Reading a nanobody interface on a molybdate transport regulator

The starting design is a nanobody of 118 residues, modelled against a mostly helical face of the molybdate transport system regulatory protein from Pseudomonadota.

Target sequence: MASRMRIRLHFADGAFIGPGKADLMRLIVETGSISAAGRRMQMSYKRAWSLVDELNSMFAEPLVRASRGGAQGGGARLTPTGIEVLATYETLMAEARRGASGAIARLEALRRAPAPPPPPEPPAEPPSEPPSEP

Starting nanobody: EVQLVESGGGVVQPGGSLRLSCAASGFTSSSDGLYWYRQAAGIERELIATIFNDGSLLYVDSVKGRFTISRDNSENTMYLQMNSLRAEDTGLYYCARLSVSRPKPLYWGQGTLVTVSS

Predicted complex (target, then binder):
Amino acid sequence: MASRMRIRLHFADGAFIGPGKADLMRLIVETGSISAAGRRMQMSYKRAWSLVDELNSMFAEPLVRASRGGAQGGGARLTPTGIEVLATYETLMAEARRGASGAIARLEALRRAPAPPPPPEPPAEPPSEPPSEP
Amino acid sequence: EVQLVESGGGVVQPGGSLRLSCAASGFTSSSDGLYWYRQAAGIERELIATIFNDGSLLYVDSVKGRFTISRDNSENTMYLQMNSLRAEDTGLYYCARLSVSRPKPLYWGQGTLVTVSS
Repeated sequence: MASRMRIRLHFADGAFIGPGKADLMRLIVETGSISAAGRRMQMSYKRAWSLVDELNSMFAEPLVRASRGGAQGGGARLTPTGIEVLATYETLMAEARRGASGAIARLEALRRAPAPPPPPEPPAEPPSEPPSEP
Repeated sequence: EVQLVESGGGVVQPGGSLRLSCAASGFTSSSDGLYWYRQAAGIERELIATIFNDGSLLYVDSVKGRFTISRDNSENTMYLQMNSLRAEDTGLYYCARLSVSRPKPLYWGQGTLVTVSS
């Protein structure tokens, strides 16, 4: 329906944050579990934990921590810094959508119309100069 | 300075409902992140519901389908509608607002107590 932007912000040291890492963080909040969050993203257990290790190395404080105890046993949560990083990324996306709305609308206006039916074959009239090779 | 004041806590039977309110005084923005946290005795405060700045919602699975976070920007107020309450929902409920464009981005309320018991 509408055009969709996906933004990956690369930091100078090569670390990055984008929709994939943001989705993992949201799912850790929803499920309380890195493994469950990974399953909902259809990623392997090893890949999900690898992304968490990466997230925990990217900022001054860890973003995800294992928690002990509770009615349902141990799990995972975002740290206060993790919540702030996720919220800041969502703000980045919202501001980018607002700031780019005119350019997006212009790009959409330049899109070609739905494909027309195939033309009849061959052309009914010869061109004014010889056709180039096929 | 932003101050947040929760209200609406109380004692309710299992299966009952409560609506928590969180009123902000001071400047707020429609682009603030809005949060409800819960703290049971002896446990760390945990996030349970969020409205992100783009209006998207996020709930922990244990409250999904039972709790609804919402806001009324004309009154600088956010809400948590809690239905089908269970004993394990007992705890101190905190609201929070996150304004990432401010020097002090995170603001907390004082908490309001919810007790679910027969």

Residues are numbered sequentially along each chain, not by an antibody scheme. All three binding loops meet the target: Y35 in CDR1 lies on target I83, F52 and L58 in CDR2 sit around target R26, and V100 in CDR3 rests on target T88 and T91. The framework adds salt bridges from E44, E46, D61 and K64 to target R65, R77, R40 and E30, respectively.

Every structure and effect described here comes from computation, with nothing measured in the lab. Each variant is made from the best design so far, called the reference, and compared with it. Substitutions are always in the nanobody.

What does F52Q+V100W do? Glutamine replaces a ring lying against target R26, L86 and E90, while tryptophan replaces the valine on target T88 and T91.

Prediction: The pair scores far below the reference, and no reliable pose emerges. Losing the ring or crowding the threonines could each be responsible.

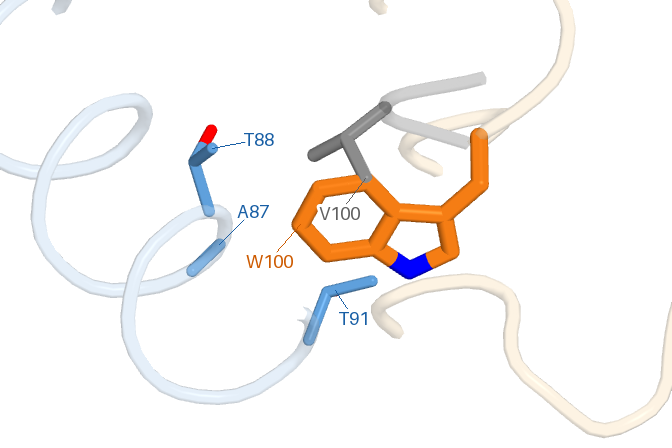
V100W laid onto the earlier pose near target A87, T88 and T91, with the old side chain gray, the new one orange and target residues blue. Only one of the repeated predictions is pictured each time, with dashes for its possible hydrogen bonds; the discussion ignores those that don't recur across predictions.

How does P105Y fare? This CDR3 proline only grazes target E84.

Prediction: Binding is predicted to weaken sharply, with no trustworthy placement of the nanobody. So faint a contact does not explain the loss, though proline may help hold the loop's shape.

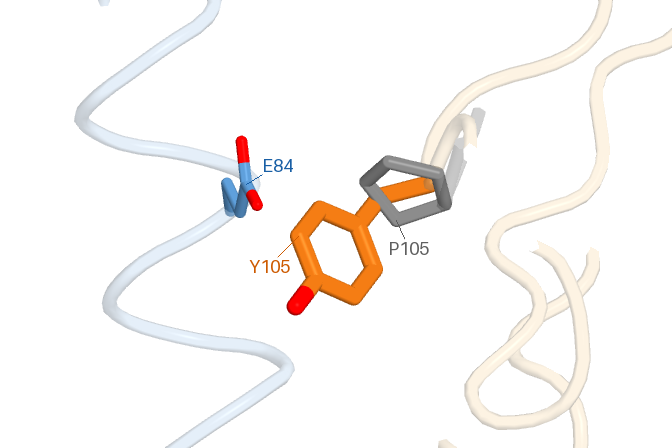
P105Y laid onto the earlier pose, beside target E84.

What about V100A? It trims the CDR3 side chain that rests on target T88 and T91 to a methyl group.

Prediction: This variant is predicted to bind much more weakly, and its pose is uncertain. Valine's branches probably fill space against the threonines that alanine cannot reach.

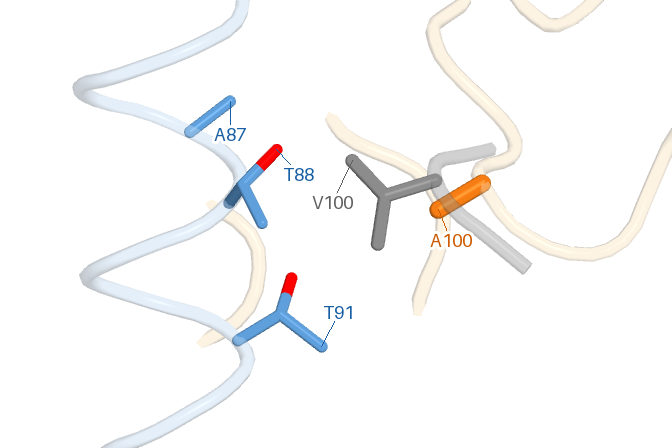
V100A laid onto the earlier pose, with target A87, T88 and T91.

What follows from L58V? The CDR2 leucine lies across target R26, V29 and E30, and valine is also nonpolar but shorter.

Prediction: It scores far below the reference, without a dependable pose. Leucine's length may be needed to reach target V29 and the carbon stems of its charged neighbours.

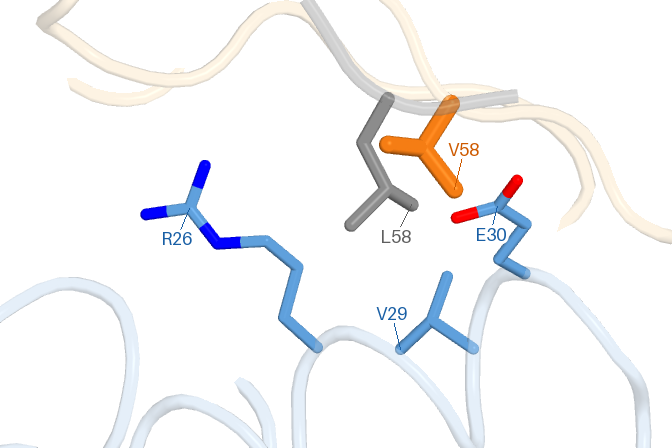
L58V with target R26, V29 and E30.

How does N53A compare? The CDR2 asparagine sits against target T91 and forms a hydrogen bond with it.

Prediction: The substitution is predicted to strengthen binding and joins the reference. Alanine gives up the hydrogen bond but stays against target T91, while the nanobody's F52 gains contact with target A87. The smaller side chain may let the loop settle closer, and a hydrogen bond can be worth little when it merely replaces one with water.

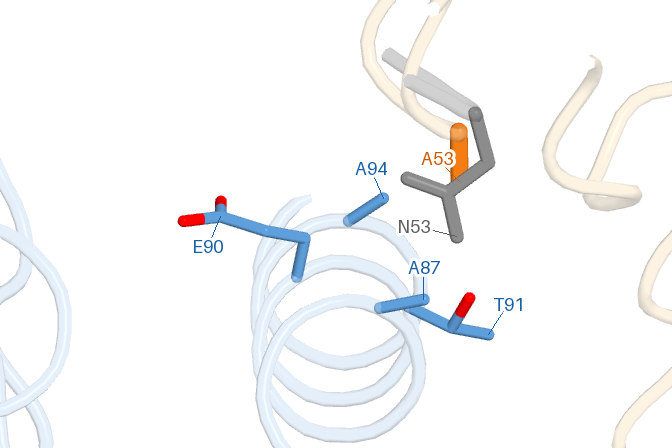
N53A among target A87, E90, T91 and A94.

What happens with Y35I? In the current reference, this CDR1 tyrosine covers target I83 and A87.

Prediction: The variant scores far below the reference. Isoleucine only brushes target I83 and loses A87, suggesting that this nonpolar patch needs the reach and breadth of the ring.

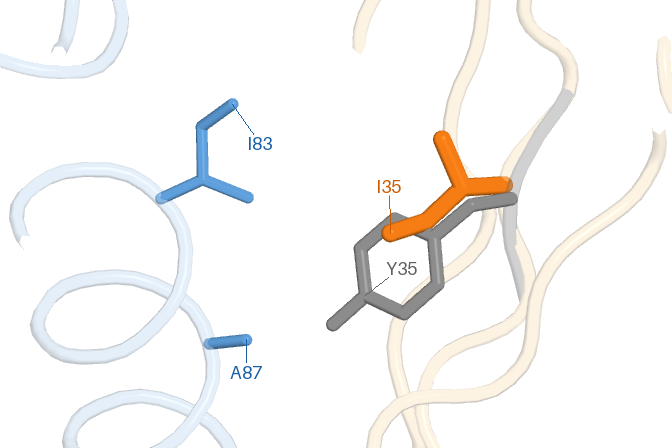
Y35I beside target I83 and A87.

What is the effect of D54G? The CDR2 aspartate forms a salt bridge with target R97 and also lies near the like charge of target E90.

Prediction: The variant is predicted to bind more tightly and becomes the reference. Glycine just skims target A94. Elsewhere the nanobody's S56 gains a hydrogen bond to target E90, and its L98 loosens from target A87. Relief from charge repulsion, or a freer backbone, may outweigh the lost salt bridge.

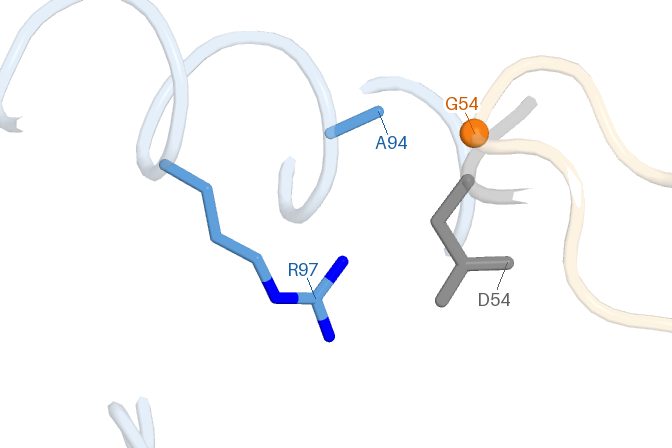
D54G with target A94 and R97.

Where does Y59K+V100T land? Y59 in CDR2 lightly touches target E30, and V100 lies on target T88 and T91.

Prediction: It scores below the reference. The lysine still only grazes target E30, while the new threonine keeps target T88 but loses its close contact with T91. Trading a methyl for a hydroxyl may spoil that fit, although the two substitutions cannot be judged separately.

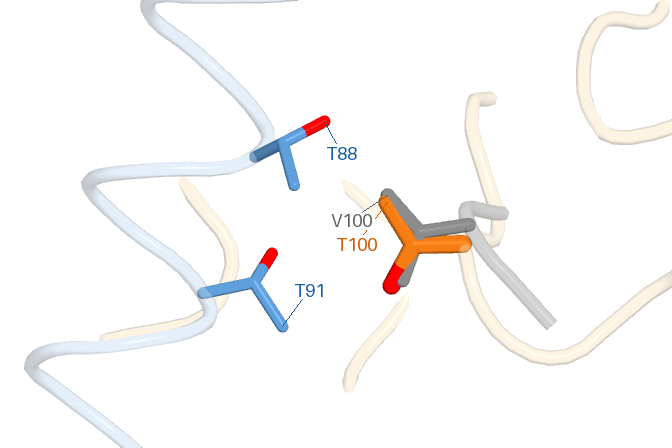
V100T beside target T88 and T91.

And G33T+L98M? G33 in CDR1 has no consistent contact with the target, and L98 in CDR3 now only brushes target E84 and A87.

Prediction: Together they score above the reference, and both are carried forward. T33 settles on target A87 and M98 lies against target E84, though the hydrogen bond from the nanobody's S56 to target E90 disappears. Better filling of the space along the helix is a plausible reason, with neither substitution's share known.

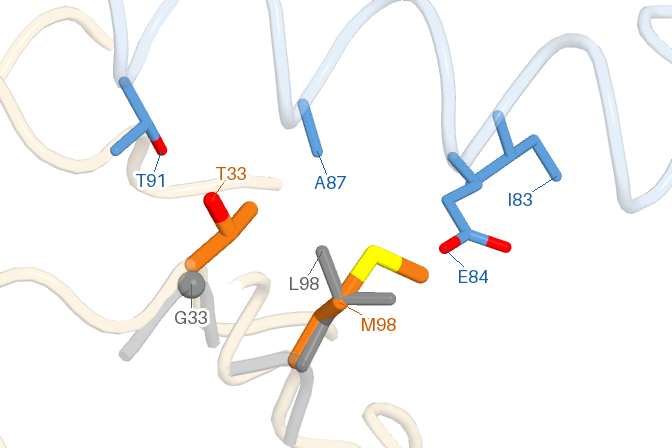
G33T+L98M with target I83, E84, A87 and T91.

What comes of M98P+P105G? Within CDR3, this puts proline where methionine meets target E84 and removes the proline that skims the same residue.

Prediction: The pair is predicted to weaken binding greatly, and the nanobody adopts a different pose. P98 barely reaches target T91, and G105 makes no lasting contact. Both substitutions alter backbone freedom, so the loop may be reshaped as well as losing methionine's contact.

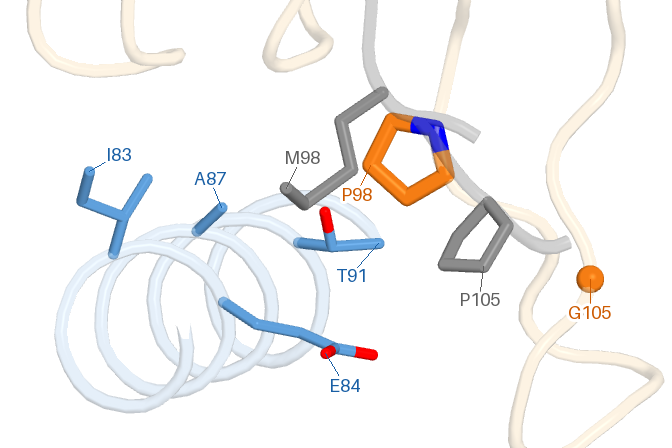
M98P+P105G with target I83, E84, A87 and T91.

How does L57D turn out? This CDR2 leucine makes only glancing contact with target R26.

Prediction: The variant is predicted to bind more weakly. Aspartate forms no salt bridge with that arginine, or any other steady contact. The small change at the interface leaves the cause unclear.

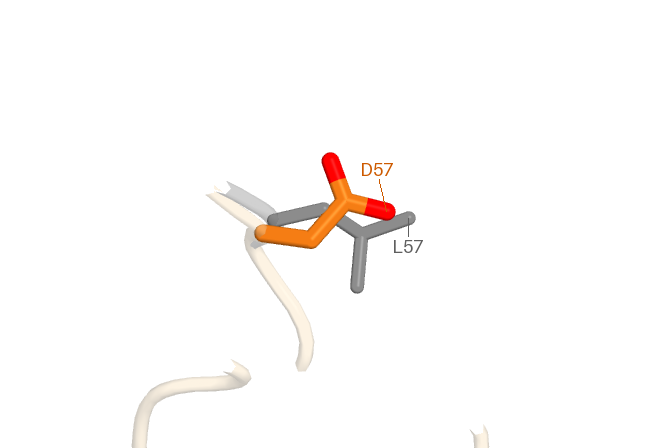
L57D, with no target residue close enough to be drawn.

What does G54R bring? A long, positive side chain replaces the glycine that skims target A94.

Prediction: It scores far below the reference, and the pose shifts. Arginine forms a salt bridge with target D23 and lies against target E90 and the similarly charged R26. The nanobody's F52 gains target V29 and I83, and its A53 gains a backbone hydrogen bond to target E90. However, E44 loses its salt bridge with target R65, A53 loses its hold on target T91, and L58 slips off target R26. Accommodating arginine seems to cost more than the new contacts return.

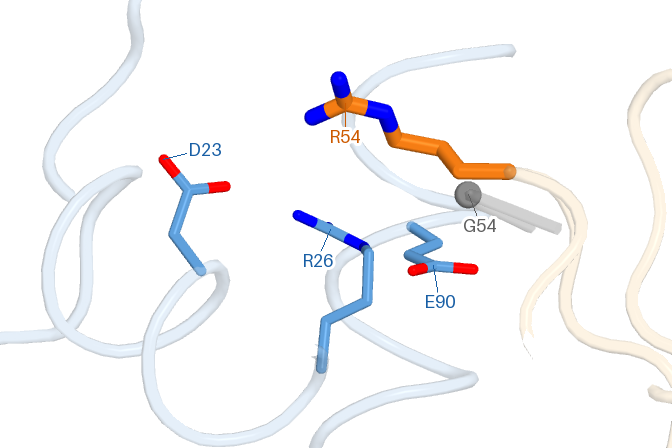
G54R with target D23, R26 and E90, the earlier binder laid onto the new pose.

How about F52I+L58A? F52 now contacts target R26, L86, A87 and E90, while L58 spans target R26, V29 and E30.

Prediction: Much weaker binding is predicted, with no convincing pose. Shrinking both side chains probably leaves the surface around target R26 poorly covered, but their separate costs are unknown.

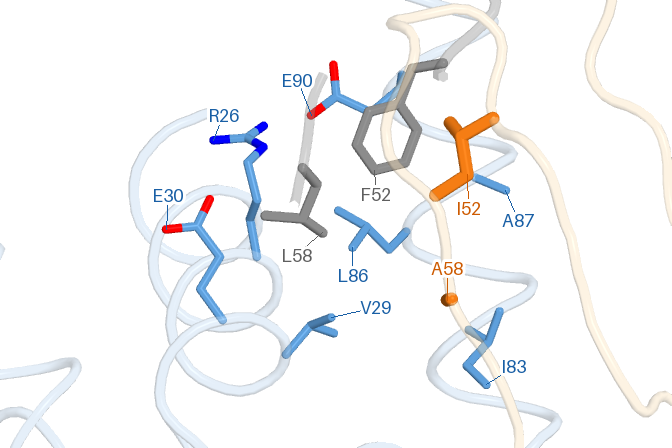
F52I+L58A with target R26, V29, E30, L86, A87 and E90.

What results from T33W+F52Y? Tryptophan replaces the threonine on target A87, and a hydroxyl is added to the ring against target R26, L86, A87 and E90.

Prediction: This variant scores far below the reference and cannot be placed reliably. Tryptophan may be too bulky, or the hydroxyl may lack room or a partner. Either could account for the result.

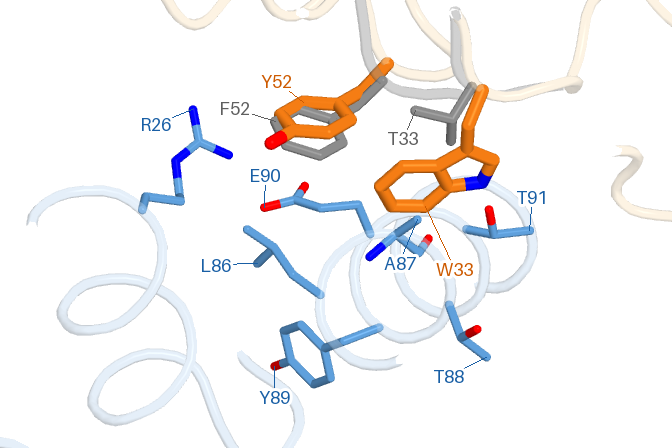
T33W+F52Y laid onto the earlier pose, near target R26, L86, A87 and E90.

What does L58K change? Lysine puts a positive charge where leucine lies on target R26, V29 and E30.

Prediction: The substitution is predicted to weaken binding severely, leaving the pose unresolved. Lysine could in principle pair with target E30, but it would also sit near target R26. Taken with L58V, this suggests that both leucine's shape and its nonpolar character matter.

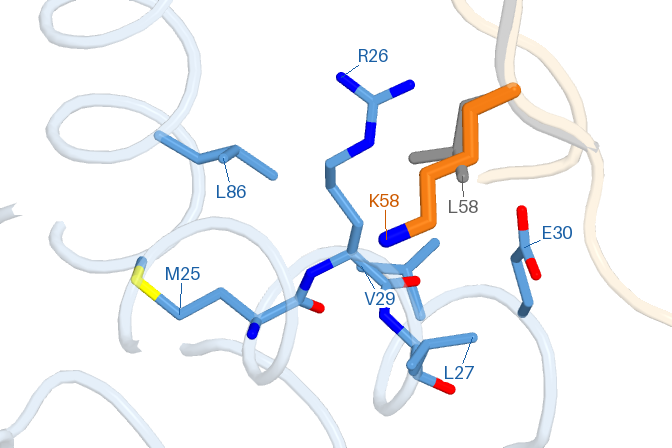
L58K laid onto the earlier pose, near target R26, V29, E30 and L86.

The best design overall is G33T+N53A+D54G+L98M. It scores far above the starting design, and its interface is predicted with confidence.

Final nanobody: EVQLVESGGGVVQPGGSLRLSCAASGFTSSSDTLYWYRQAAGIERELIATIFAGGSLLYVDSVKGRFTISRDNSENTMYLQMNSLRAEDTGLYYCARMSVSRPKPLYWGQGTLVTVSS

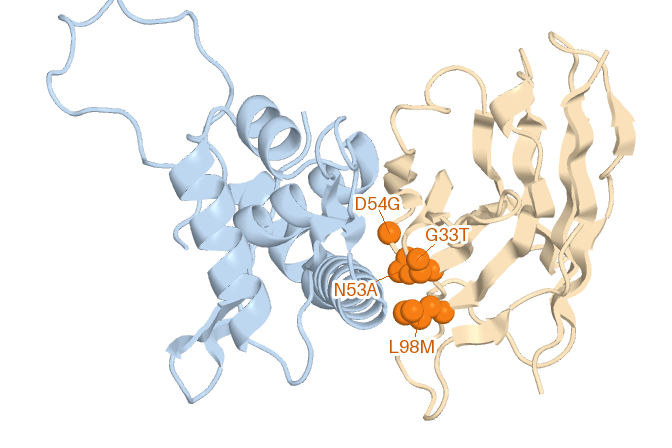
The whole final complex, with the target pale blue, the nanobody pale orange and side chains that differ from the start as orange spheres.

Against this target, the predictions favor closely fitted, mostly nonpolar side chains along the helices. The clearest cases are an aromatic ring at nanobody position 35 over target I83, leucine at 58 across target R26, V29 and E30, and valine at 100 on target T88 and T91. Phenylalanine at 52 lies centrally against target R26, L86, A87 and E90, although it is only ever replaced alongside another residue. Threonine at 33 and methionine at 98 are favored as a pair, meeting target A87 and E84, while positions 53 and 54 do best with small, uncharged residues.

The framework completes the modelled interface, though no variant tests it. Its E44, D61 and K64 keep their salt bridges to target R65, R40 and E30, its V60 rests on target V29, and its R45 makes a backbone hydrogen bond to target R77.

The predictions argue against shortening the side chains at nanobody positions 35, 58 and 100, placing charge at 54, 57 or 58, and replacing the proline at 105. Pairs that include tryptophan at 33 or 100 also fare poorly. On this surface, they favor keeping a snug fit over adding an isolated hydrogen bond or salt bridge.